# Side-chain swaps in a nanobody against a Microbacterium glutaredoxin domain

A protein surface built largely of alanine, proline, glycine and leucine offers few polar handles, so a binder must match its shape while accommodating the scattered hydroxyls and charges. This is the problem posed by a mostly helical site on the target, a glutaredoxin domain-containing protein from Microbacterium.

Target sequence: MSVVTVWTKPGCGPCAAVKTALTAAKVPFVERDLSAPDAAEDLKRFQRRGLASTPITEYSVKAVPGLLPSEIGEVIDLWRSDHHVEQT

Starting nanobody (VHH): QVQLQESGGGLVQTGGSLRLSCKASGRIISIILTAWSRQAPGKQREFVASILWSDGSTYYSGSVKGRFTVSRDNAKETVYLQMNDLKPEDSAVYYCAALILYEDGGYEEYGHYWGRGTQVTVSS

Modelled complex:
């Protein structure tokens, strides 16, 4: 199922802000703990891209760090482009 | 459509203060998240501060924590950045950006928006 993933860590205040923003924008998402053992390969792939800290907001090929609305908005736009109902 | 406009930039001496404003206009239903970022010549844009409109929670970069305060005025749909104890390394163009739920043709739409920026120059 193609959904937005918010990568978090325990006690991450900014991670909560991203989740709240996606909820307010009515964008469904799943949360995954980037510090968990089953996320070790995901941590490596993010580190290779220079994404070292949570929150990371990811959908499809796009992953963005932090709390910048323009970057989070780009992930939302990509998700909406896949889930927008076309009227023709 | 929604527009954001920054204001309040200028030239100040080291140790001085400025207050930036970011006013949103349009058929806004609610503002979700507003953030300030900055970019100095030859540097990457960096996060400065943000405010989550639902509960007023604020977040700051380490370089500005304790010196800058972000706040909002719901009635004016405006976010402020109070910048105290300014240093030459704070010199940059400051941008506001927001995630906004707005009304278009009777429908609720989501969007992200940014302003043109406002210059802050801190002299030594």
């Amino acid at each position: 199922m193609s959904v937005v993933t918010v990568w978090t860590k325990p006690g991450c205040g900014p991670c909560a802000a991203v989740k709240t923003a996606l909820t307010a924008a009515k964008v469904p998402f799943v949360e995954r703990d980037l510090s968990a053992p089953d996320a070790a390969e995901d941590l490596k792939r993010f580190q290779r891209r220079g994404l070292a800290s949570t929150p990371i907001t990811e959908y499809s090929v796009k992953a963005v760090p932090g709390l910048l609305p323009s970057e989070i908005g780009e992930v939302i736009d990509l998700w909406r482009s896949d889930h927008h109902v076309e009227q023709t | 459509q929604v527009q954001l406009q920054e204001s309040g930039g200028g030239l100040v001496q080291t140790g001085g203060s400025l207050r930036l404003s970011c006013k949103a206009s349009g058929r806004i239903i609610s503002i979700i998240l507003t953030a300030w970022s900055r970019q100095a010549p030859g540097k990457q844009r960096e996060f400065v501060a943000s405010i989550l409109w639902s509960d007023g929670s604020t977040y700051y970069s380490g370089s500005v924590k304790g010196r800058f305060t972000v706040s909002r005025d719901n009635a004016k749909e405006t976010v402020y950045l109070q910048m105290n104890d300014l240093k030459p390394e704070d010199s940059a163009v400051y941008y506001c950006a927001a995630l906004i739920l707005y009304e278009d043709g009777g429908y609720e739409e989501y969007g992200h928006y940014w302003g043109r920026g406002t210059q802050v120059t801190v002299s030594s």

All structures and binding outcomes here are computed, and none has been tested experimentally. A script chooses the swaps and applies them to the parent, the best design so far. Numbering is sequential along each chain and follows no antibody scheme.

## 1. S50A

Ser50, in the binder's CDR2, only grazes target Leu67. With S50A, predicted binding goes up, and the variant becomes the parent.

Ala50 packs against Leu67, while binder Leu99 loses contact with target Ile72. A methyl group probably suits the neighbouring leucine better than a hydroxyl does.

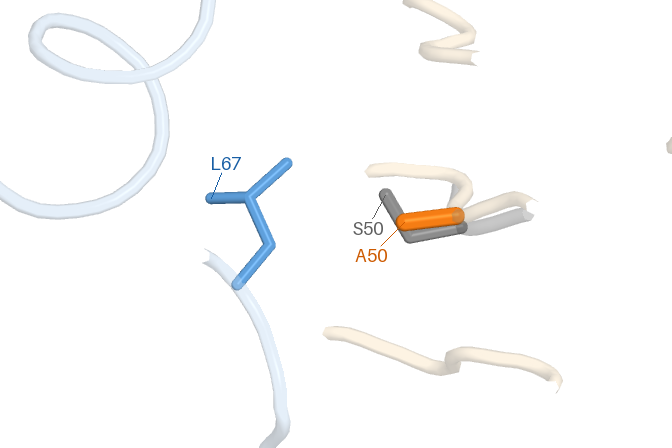
S50A beside target Leu67, with the old side chain in gray, the new one in orange and the target in blue. The close-ups each come from a single predicted structure, whose polar contacts are dashed; the text goes by what most predictions agree on, which may be fewer bonds.

## 2. I32Y and A97F

Binder Ile32 in CDR1 rests on target Ala21, Ala24 and Ala25, and Ala97 in CDR3 meets target Pro69. Taken together, these swaps hurt predicted binding badly, and the parent stays.

No reliable pose emerges. Two aromatic rings may be too bulky for positions so close to the target, though either could be responsible.

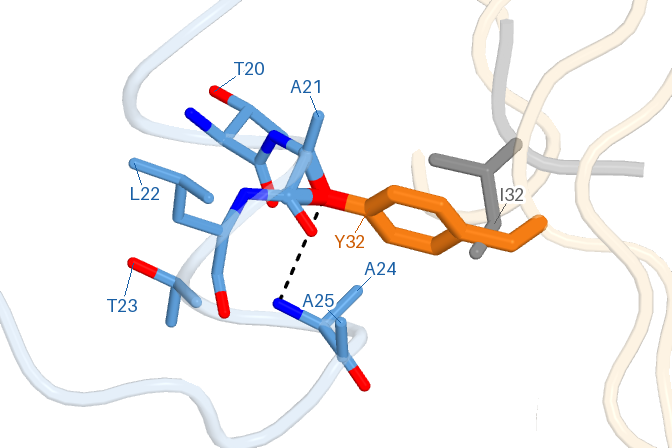
I32Y beside the target stretch from Thr20 to Ala25.

## 3. A98W

Ala98, in the binder's CDR3, makes only glancing contact with target Pro69. The binder with A98W is expected to bind less avidly than the parent and is set aside.

Trp98 engages Pro69 no more than alanine does, so the contacts do not explain the loss. The large ring may disturb the binder's own loop.

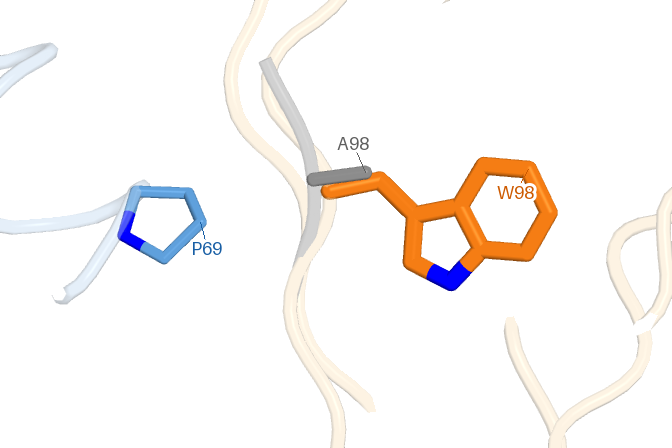
A98W near target Pro69.

## 4. H112T

Binder His112 in CDR3 lies against target Ser70 and Gly73 and hydrogen-bonds to Asp77. The H112T variant is predicted to show much weaker binding than the parent, which is retained.

Thr112 touches target Pro69 and Ser70 but reaches neither Gly73 nor Asp77. Threonine is probably too short to replace the imidazole as a partner for the carboxylate.

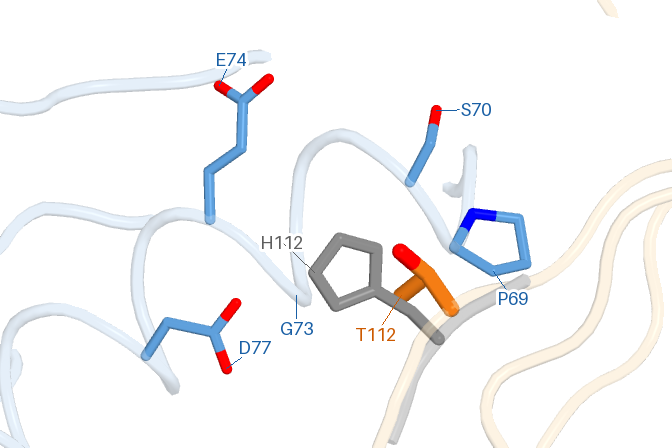
H112T with target Pro69, Ser70, Gly73 and Asp77.

## 5. A50I, Y107H and Y110K

Binder Ala50 contacts target Leu67. In CDR3, Tyr107 brushes target Gln87, while Tyr110 packs against target Ala25, Lys26 and Arg80 and makes a backbone hydrogen bond to Arg80. In the computation, the three swaps weaken binding greatly, and none is kept.

The variant cannot be placed on the target with confidence. Lys110 might be repelled by Lys26 and Arg80, or Ile50 might crowd Leu67.

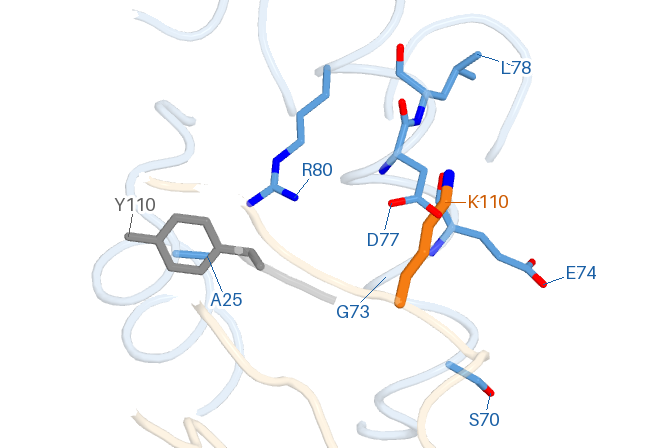
Y110K, with the variant laid onto the parent's pose, near target Ala25, Asp77 and Arg80.

## 6. L52W and Y59G

In the binder's CDR2, Leu52 touches target Ala17 and Thr20, and Tyr59 covers target Gly13, Pro14, Ala17 and Leu67. With both swaps, predicted binding goes down sharply, so the parent stands.

The bound arrangement is uncertain. Glycine removes a broad packing surface and tryptophan adds bulk against a helix, and either could account for the result.

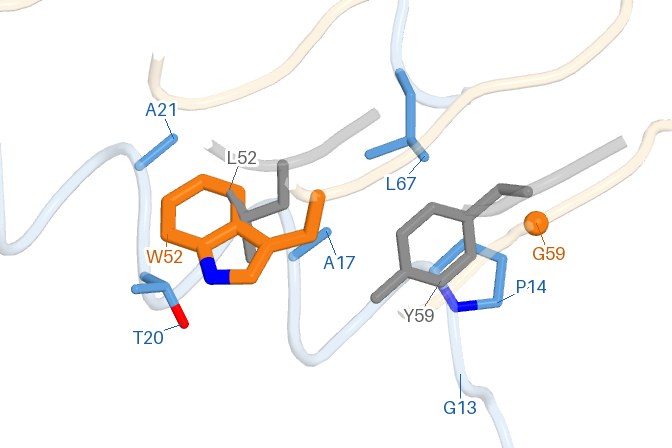
L52W and Y59G with target Gly13, Pro14, Ala17, Thr20 and Leu67.

## 7. L33P, A50F and Y107H

Binder Leu33 in CDR1 sits on target Pro69, Ala50 meets target Leu67, and Tyr107 skims target Gln87. This combination does severe harm to modelled binding and is dropped.

Pro33 contacts target Ala21 instead of Pro69, Phe50 spans target Ala17 and Leu67, and His107 grazes target Thr88. Binder Tyr59 gains a hydrogen bond to the backbone of target Gly13. Proline may distort CDR1, or phenylalanine may overfill its space, enough to outweigh these additions.

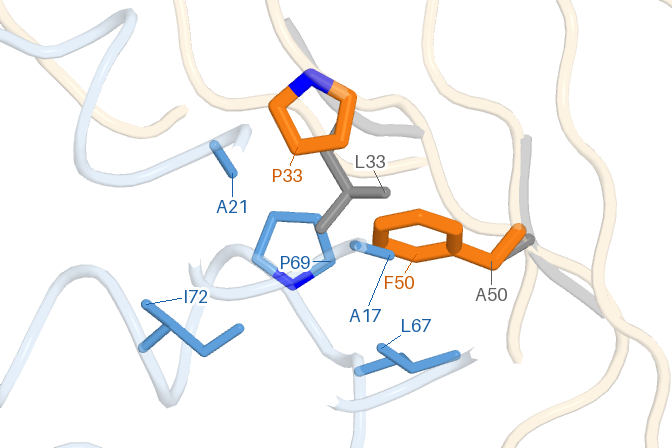
L33P and A50F with target Ala17, Ala21, Leu67 and Pro69.

## 8. I32T and A97E

Binder Ile32 lies across target Ala21, Ala24 and Ala25, and Ala97 touches target Pro69. The binder with I32T and A97E is expected to bind more avidly than the parent, and it takes the parent's place.

Thr32 contacts target Thr20, Ala21 and Ala24. Glu97 packs along target Leu68 and Pro69 and hydrogen-bonds to both the backbone and side chain of Ser70. Binder Leu99 regains target Ile72 and Tyr110 gains target Ala24, while Ala50 loses target Leu67 and Glu108 loses its salt bridge to target Lys26.

A carboxylate suits the start of a helix, where backbone NH groups lack partners. The Ser70 bonds are thus a plausible source of the gain, although the two swaps are not tested separately.

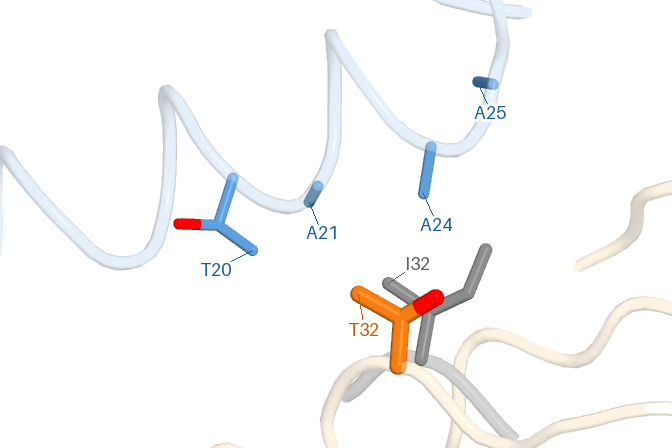
I32T with target Thr20, Ala21, Ala24 and Ala25.

## 9. Y59F, L99Y and Y110K

Binder Tyr59 covers target Gly13, Pro14, Ala17 and Leu67, and Leu99 in CDR3 meets target Pro69 and Ile72. Tyr110 contacts target Ala24, Ala25 and Ile76, with a backbone hydrogen bond to Arg80. The variant is predicted to bind far more weakly than the parent and is discarded.

There is no dependable pose to inspect. Lys110 would bring charge to a nonpolar patch and Tyr99 may be too large, while the effect of removing the Tyr59 hydroxyl remains unknown.

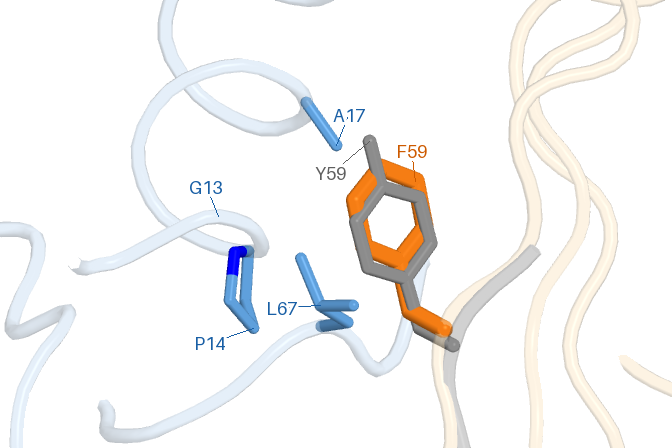
Y59F with target Gly13, Pro14, Ala17 and Leu67.

## 10. T32P, L33Q and Y110F

Binder Thr32 touches target Thr20, Ala21 and Ala24, and Leu33 touches target Pro69. Tyr110 rests on target Ala24, Ala25 and Ile76 and has its backbone bond to Arg80. The calculation predicts that these swaps weaken binding substantially, leaving the parent in place.

Pro32 keeps only Ala24. Gln33 retains Pro69 and hydrogen-bonds to the backbone of target Leu67. Phe110 holds Ala25 and Ile76 but lacks the Arg80 bond, and binder Ala35 loses Pro69. Proline strain in CDR1 and the missing bond may both contribute.

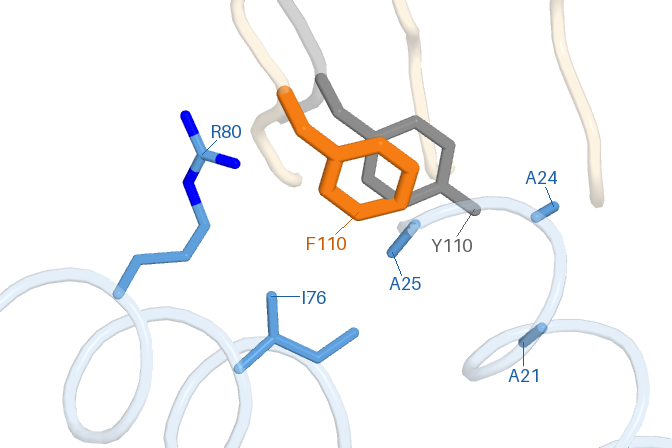
Y110F with target Ala24, Ala25, Ile76 and Arg80.

## 11. S30R, A98S and Y110V

Binder Ser30 in CDR1 has no persistent partner, and Ala98 grazes target Pro69. Tyr110 again contacts target Ala24, Ala25, Ile76 and, by a backbone bond, Arg80. With the three swaps, predicted binding rises, and all are carried forward.

Arg30 lies against Ala24 and hydrogen-bonds to its backbone, while Ser98 stays marginal. Val110 keeps the Arg80 bond and packs against target Ala25, Val27, Ile76 and Arg80. Binder Thr32 trades target Thr20 for Ala25, Leu33 gains target Ala21, and Ala50 regains target Leu67, though Leu99 leaves target Pro69 and Ile72.

Arginine may satisfy a free carbonyl near the helix end, and compact valine may allow a closer fit. The credit belongs to the set.

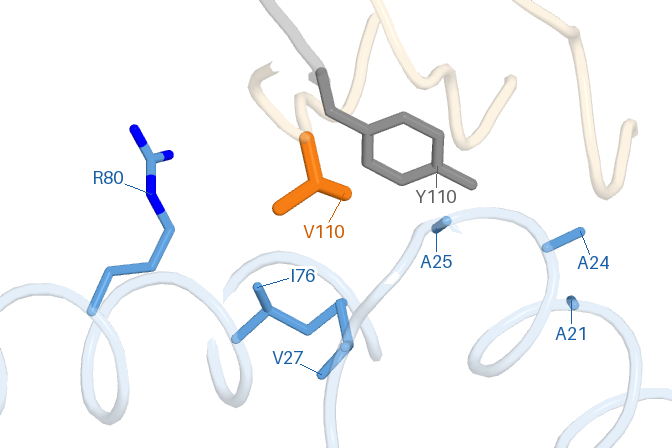
Y110V with target Ala25, Val27, Ile76 and Arg80.

## 12. L33Y, Y59D and V110L

Binder Leu33 bridges target Ala21 and Pro69, Tyr59 covers target Gly13, Pro14, Ala17 and Leu67, and Val110 meets target Ala25, Val27, Ile76 and Arg80. Changing all three hurts predicted binding severely, and the parent is kept.

Tyr33 adds target Ala17 and Leu67, including a hydrogen bond to the latter's backbone. However, Asp59 keeps only Pro14 and Leu67, Leu110 touches only Ala21 and Ala25, and binder Arg30 and Thr32 lose target Ala24. The scattered losses probably outweigh the local gain.

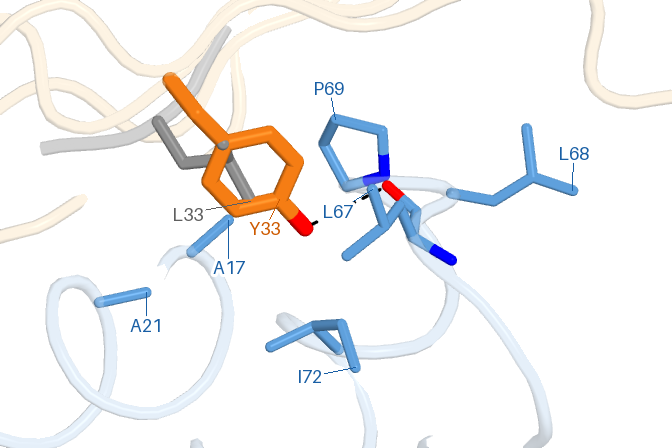
L33Y with target Ala17, Ala21, Leu67 and Pro69.

## 13. L52M and Y59V

Binder Leu52 contacts target Ala17, Thr20 and Ala21, next to Tyr59 on target Gly13, Pro14, Ala17 and Leu67. With these swaps, the binder is expected to bind much less avidly than the parent, which stays.

Met52 loses Ala21, and Val59 loses Gly13 and Ala17. Packing also thins at binder Arg30, Leu101 and Val110. Valine probably cannot cover the area that an aromatic ring does, although flexible methionine may share the cost.

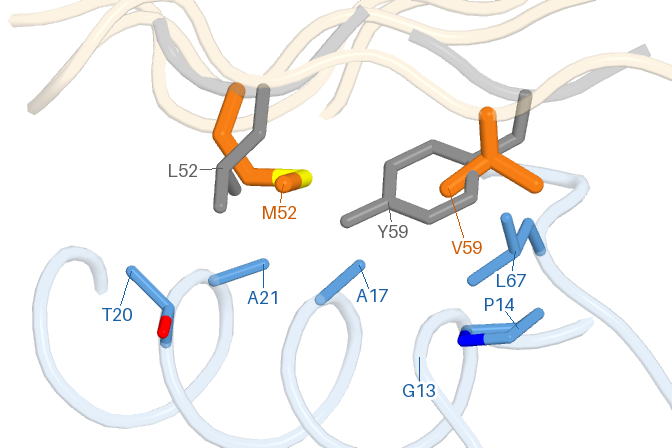
Y59V and L52M with target Gly13, Pro14, Ala17, Thr20 and Ala21.

## 14. T32V and E97R

Binder Thr32 sits on target Ala21, Ala24 and Ala25. Glu97 packs along target Leu68 and Pro69 and bonds to the Ser70 backbone and side chain. The variant is predicted to show far weaker binding than the parent and is not kept.

Val32 loses Ala25. Arg97 retains Pro69 and a hydrogen bond to Ser70 but loses the backbone bond, and both it and binder Ser37 lose Leu68. The likely difficulty is that arginine cannot accept a hydrogen bond from a backbone NH, though T32V may also matter.

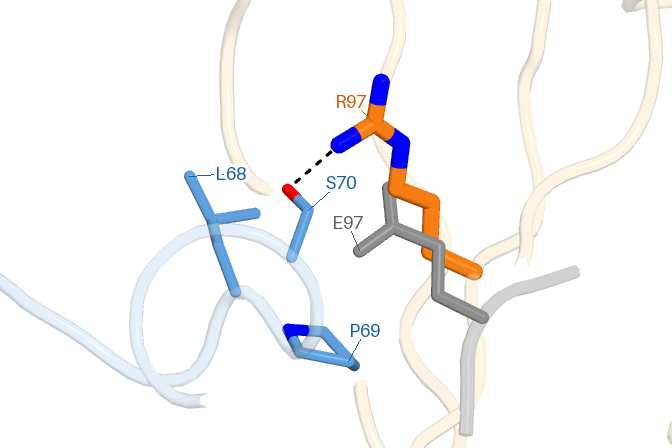
E97R with target Leu68, Pro69 and Ser70.

## 15. R30E and L33W

Binder Arg30 packs against target Ala24 and bonds to its backbone, while Leu33 touches target Ala21 and Pro69. In the computation, this pair weakens binding greatly, so the parent remains.

Glu30 finds no lasting contact. Trp33 spreads over target Ala17, Val18, Ala21, Leu67, Pro69 and Ile72 and bonds to the Leu67 backbone, yet binder Thr32 loses target Ala21, Ala24 and Ala25. The indole may wedge CDR1 off the helix, and glutamate cannot replace arginine as a hydrogen-bond donor.

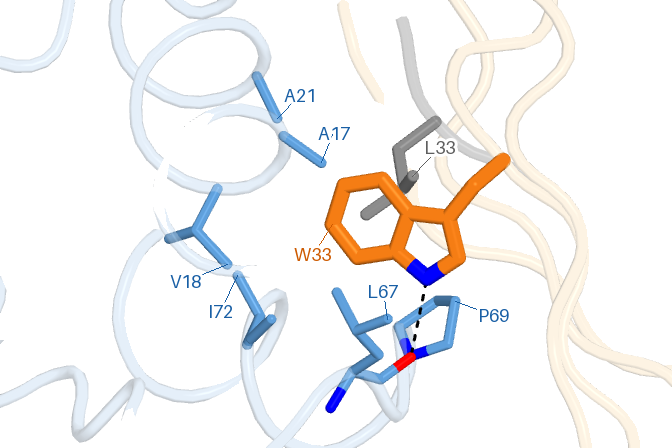
L33W with target Ala17, Val18, Ala21, Leu67, Pro69 and Ile72.

## 16. T32I, E97A and H112F

Binder Thr32 contacts target Ala21, Ala24 and Ala25, and Glu97 engages target Leu68, Pro69 and Ser70. His112 touches target Gly73 and bonds to Asp77. With these swaps, predicted binding falls steeply, and the parent is retained.

Ile32 keeps Ala21 and Ala24, and Ala97 keeps only Pro69. Phe112 packs against Pro69, Ser70 and Gly73. The hydrogen bonds to Ser70 and Asp77 are gone, and nonpolar contact apparently does not compensate.

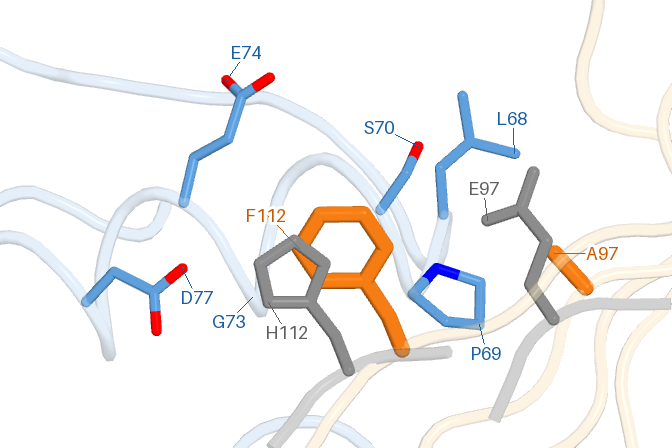
H112F and E97A with target Pro69, Ser70, Gly73 and Asp77.

## 17. L99M and L101S

In the binder's CDR3, Leu99 touches target Ile76, and Leu101 lies against target Ala25 and Lys26. This pair hurts modelled binding and is set aside.

Met99 adds target Pro69 and Ile72, but Ser101 makes no stable contact. Binder Arg30 also loses target Ala24, and Thr32 loses Ala25. Removing the leucine at 101 may loosen the whole patch around this helix end.

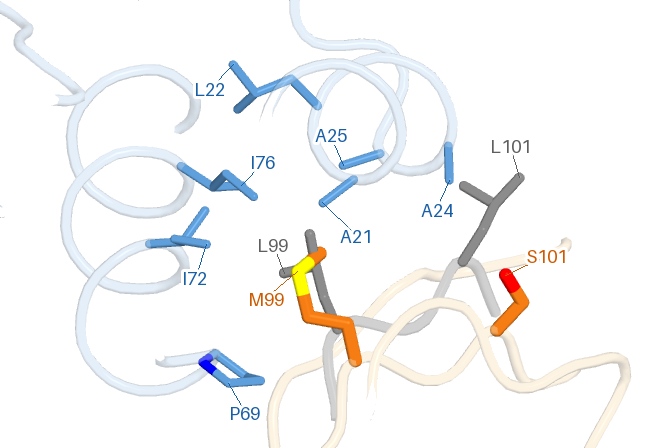
L99M and L101S with target Ala24, Ala25, Pro69, Ile72 and Ile76.

## 18. E97K and E109H

Binder Glu97 contacts target Leu68 and Pro69 and bonds to Ser70, while Glu109 in CDR3 forms a salt bridge with target Arg80. The binder with both swaps is expected to bind far less avidly than the parent, which stands.

Lys97 keeps Pro69 and a bond to Ser70 but loses Leu68 and the backbone bond. His109 only grazes Arg80, and binder Arg30 now lies near the like-charged target Lys26. The loss of either carboxylate could explain the decline.

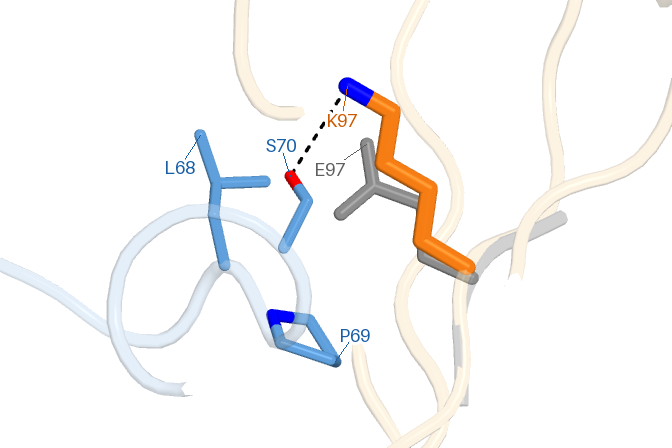
E97K with target Leu68, Pro69 and Ser70.

## The best design

Variant 11 is the best overall, carrying S30R, I32T, S50A, A97E, A98S and Y110V. Its predicted binding is far better than that of the starting nanobody, and its interface is modelled with confidence.

Final sequence: QVQLQESGGGLVQTGGSLRLSCKASGRIIRITLTAWSRQAPGKQREFVAAILWSDGSTYYSGSVKGRFTVSRDNAKETVYLQMNDLKPEDSAVYYCESLILYEDGGYEEVGHYWGRGTQVTVSS

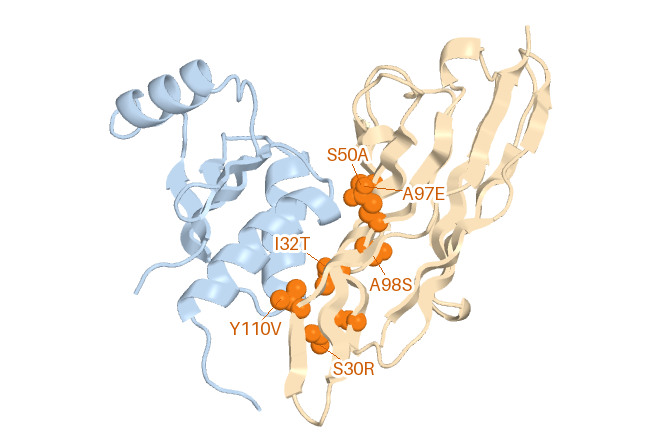
The final complex, with the target in pale blue, the binder in pale orange and side chains that differ from the start as orange spheres.

## What this target wants from a binder

The predictions favor small or medium side chains against the target's nonpolar surface, as at binder Thr32, Leu33, Ala50, Leu52, Leu101 and Val110. Binder Tyr59 supplies a broad ring over target Gly13, Pro14 and Ala17, while framework Phe47 covers target Leu67 and Leu68.

They also favor well-placed polar groups on the binder: an acceptor at 97 for target Ser70, histidine at 112 for target Asp77, and a long donor at 30 for the backbone of target Ala24. Binder Glu108 and Glu109 pair with target Lys26 and Arg80, respectively. Of these preferences, only Ala50 and His112 rest on single swaps, and the others are inferred from combined swaps or modelled contacts.

The predictions disfavor tryptophan at binder position 98, along with variants that put proline at 32 or 33, aromatic bulk at 32, 33, 50 or 52, positive charge at 97 or 110, or a small residue at 59. Extra contact at one position is a poor guide when the surrounding packing and hydrogen bonds are lost with it.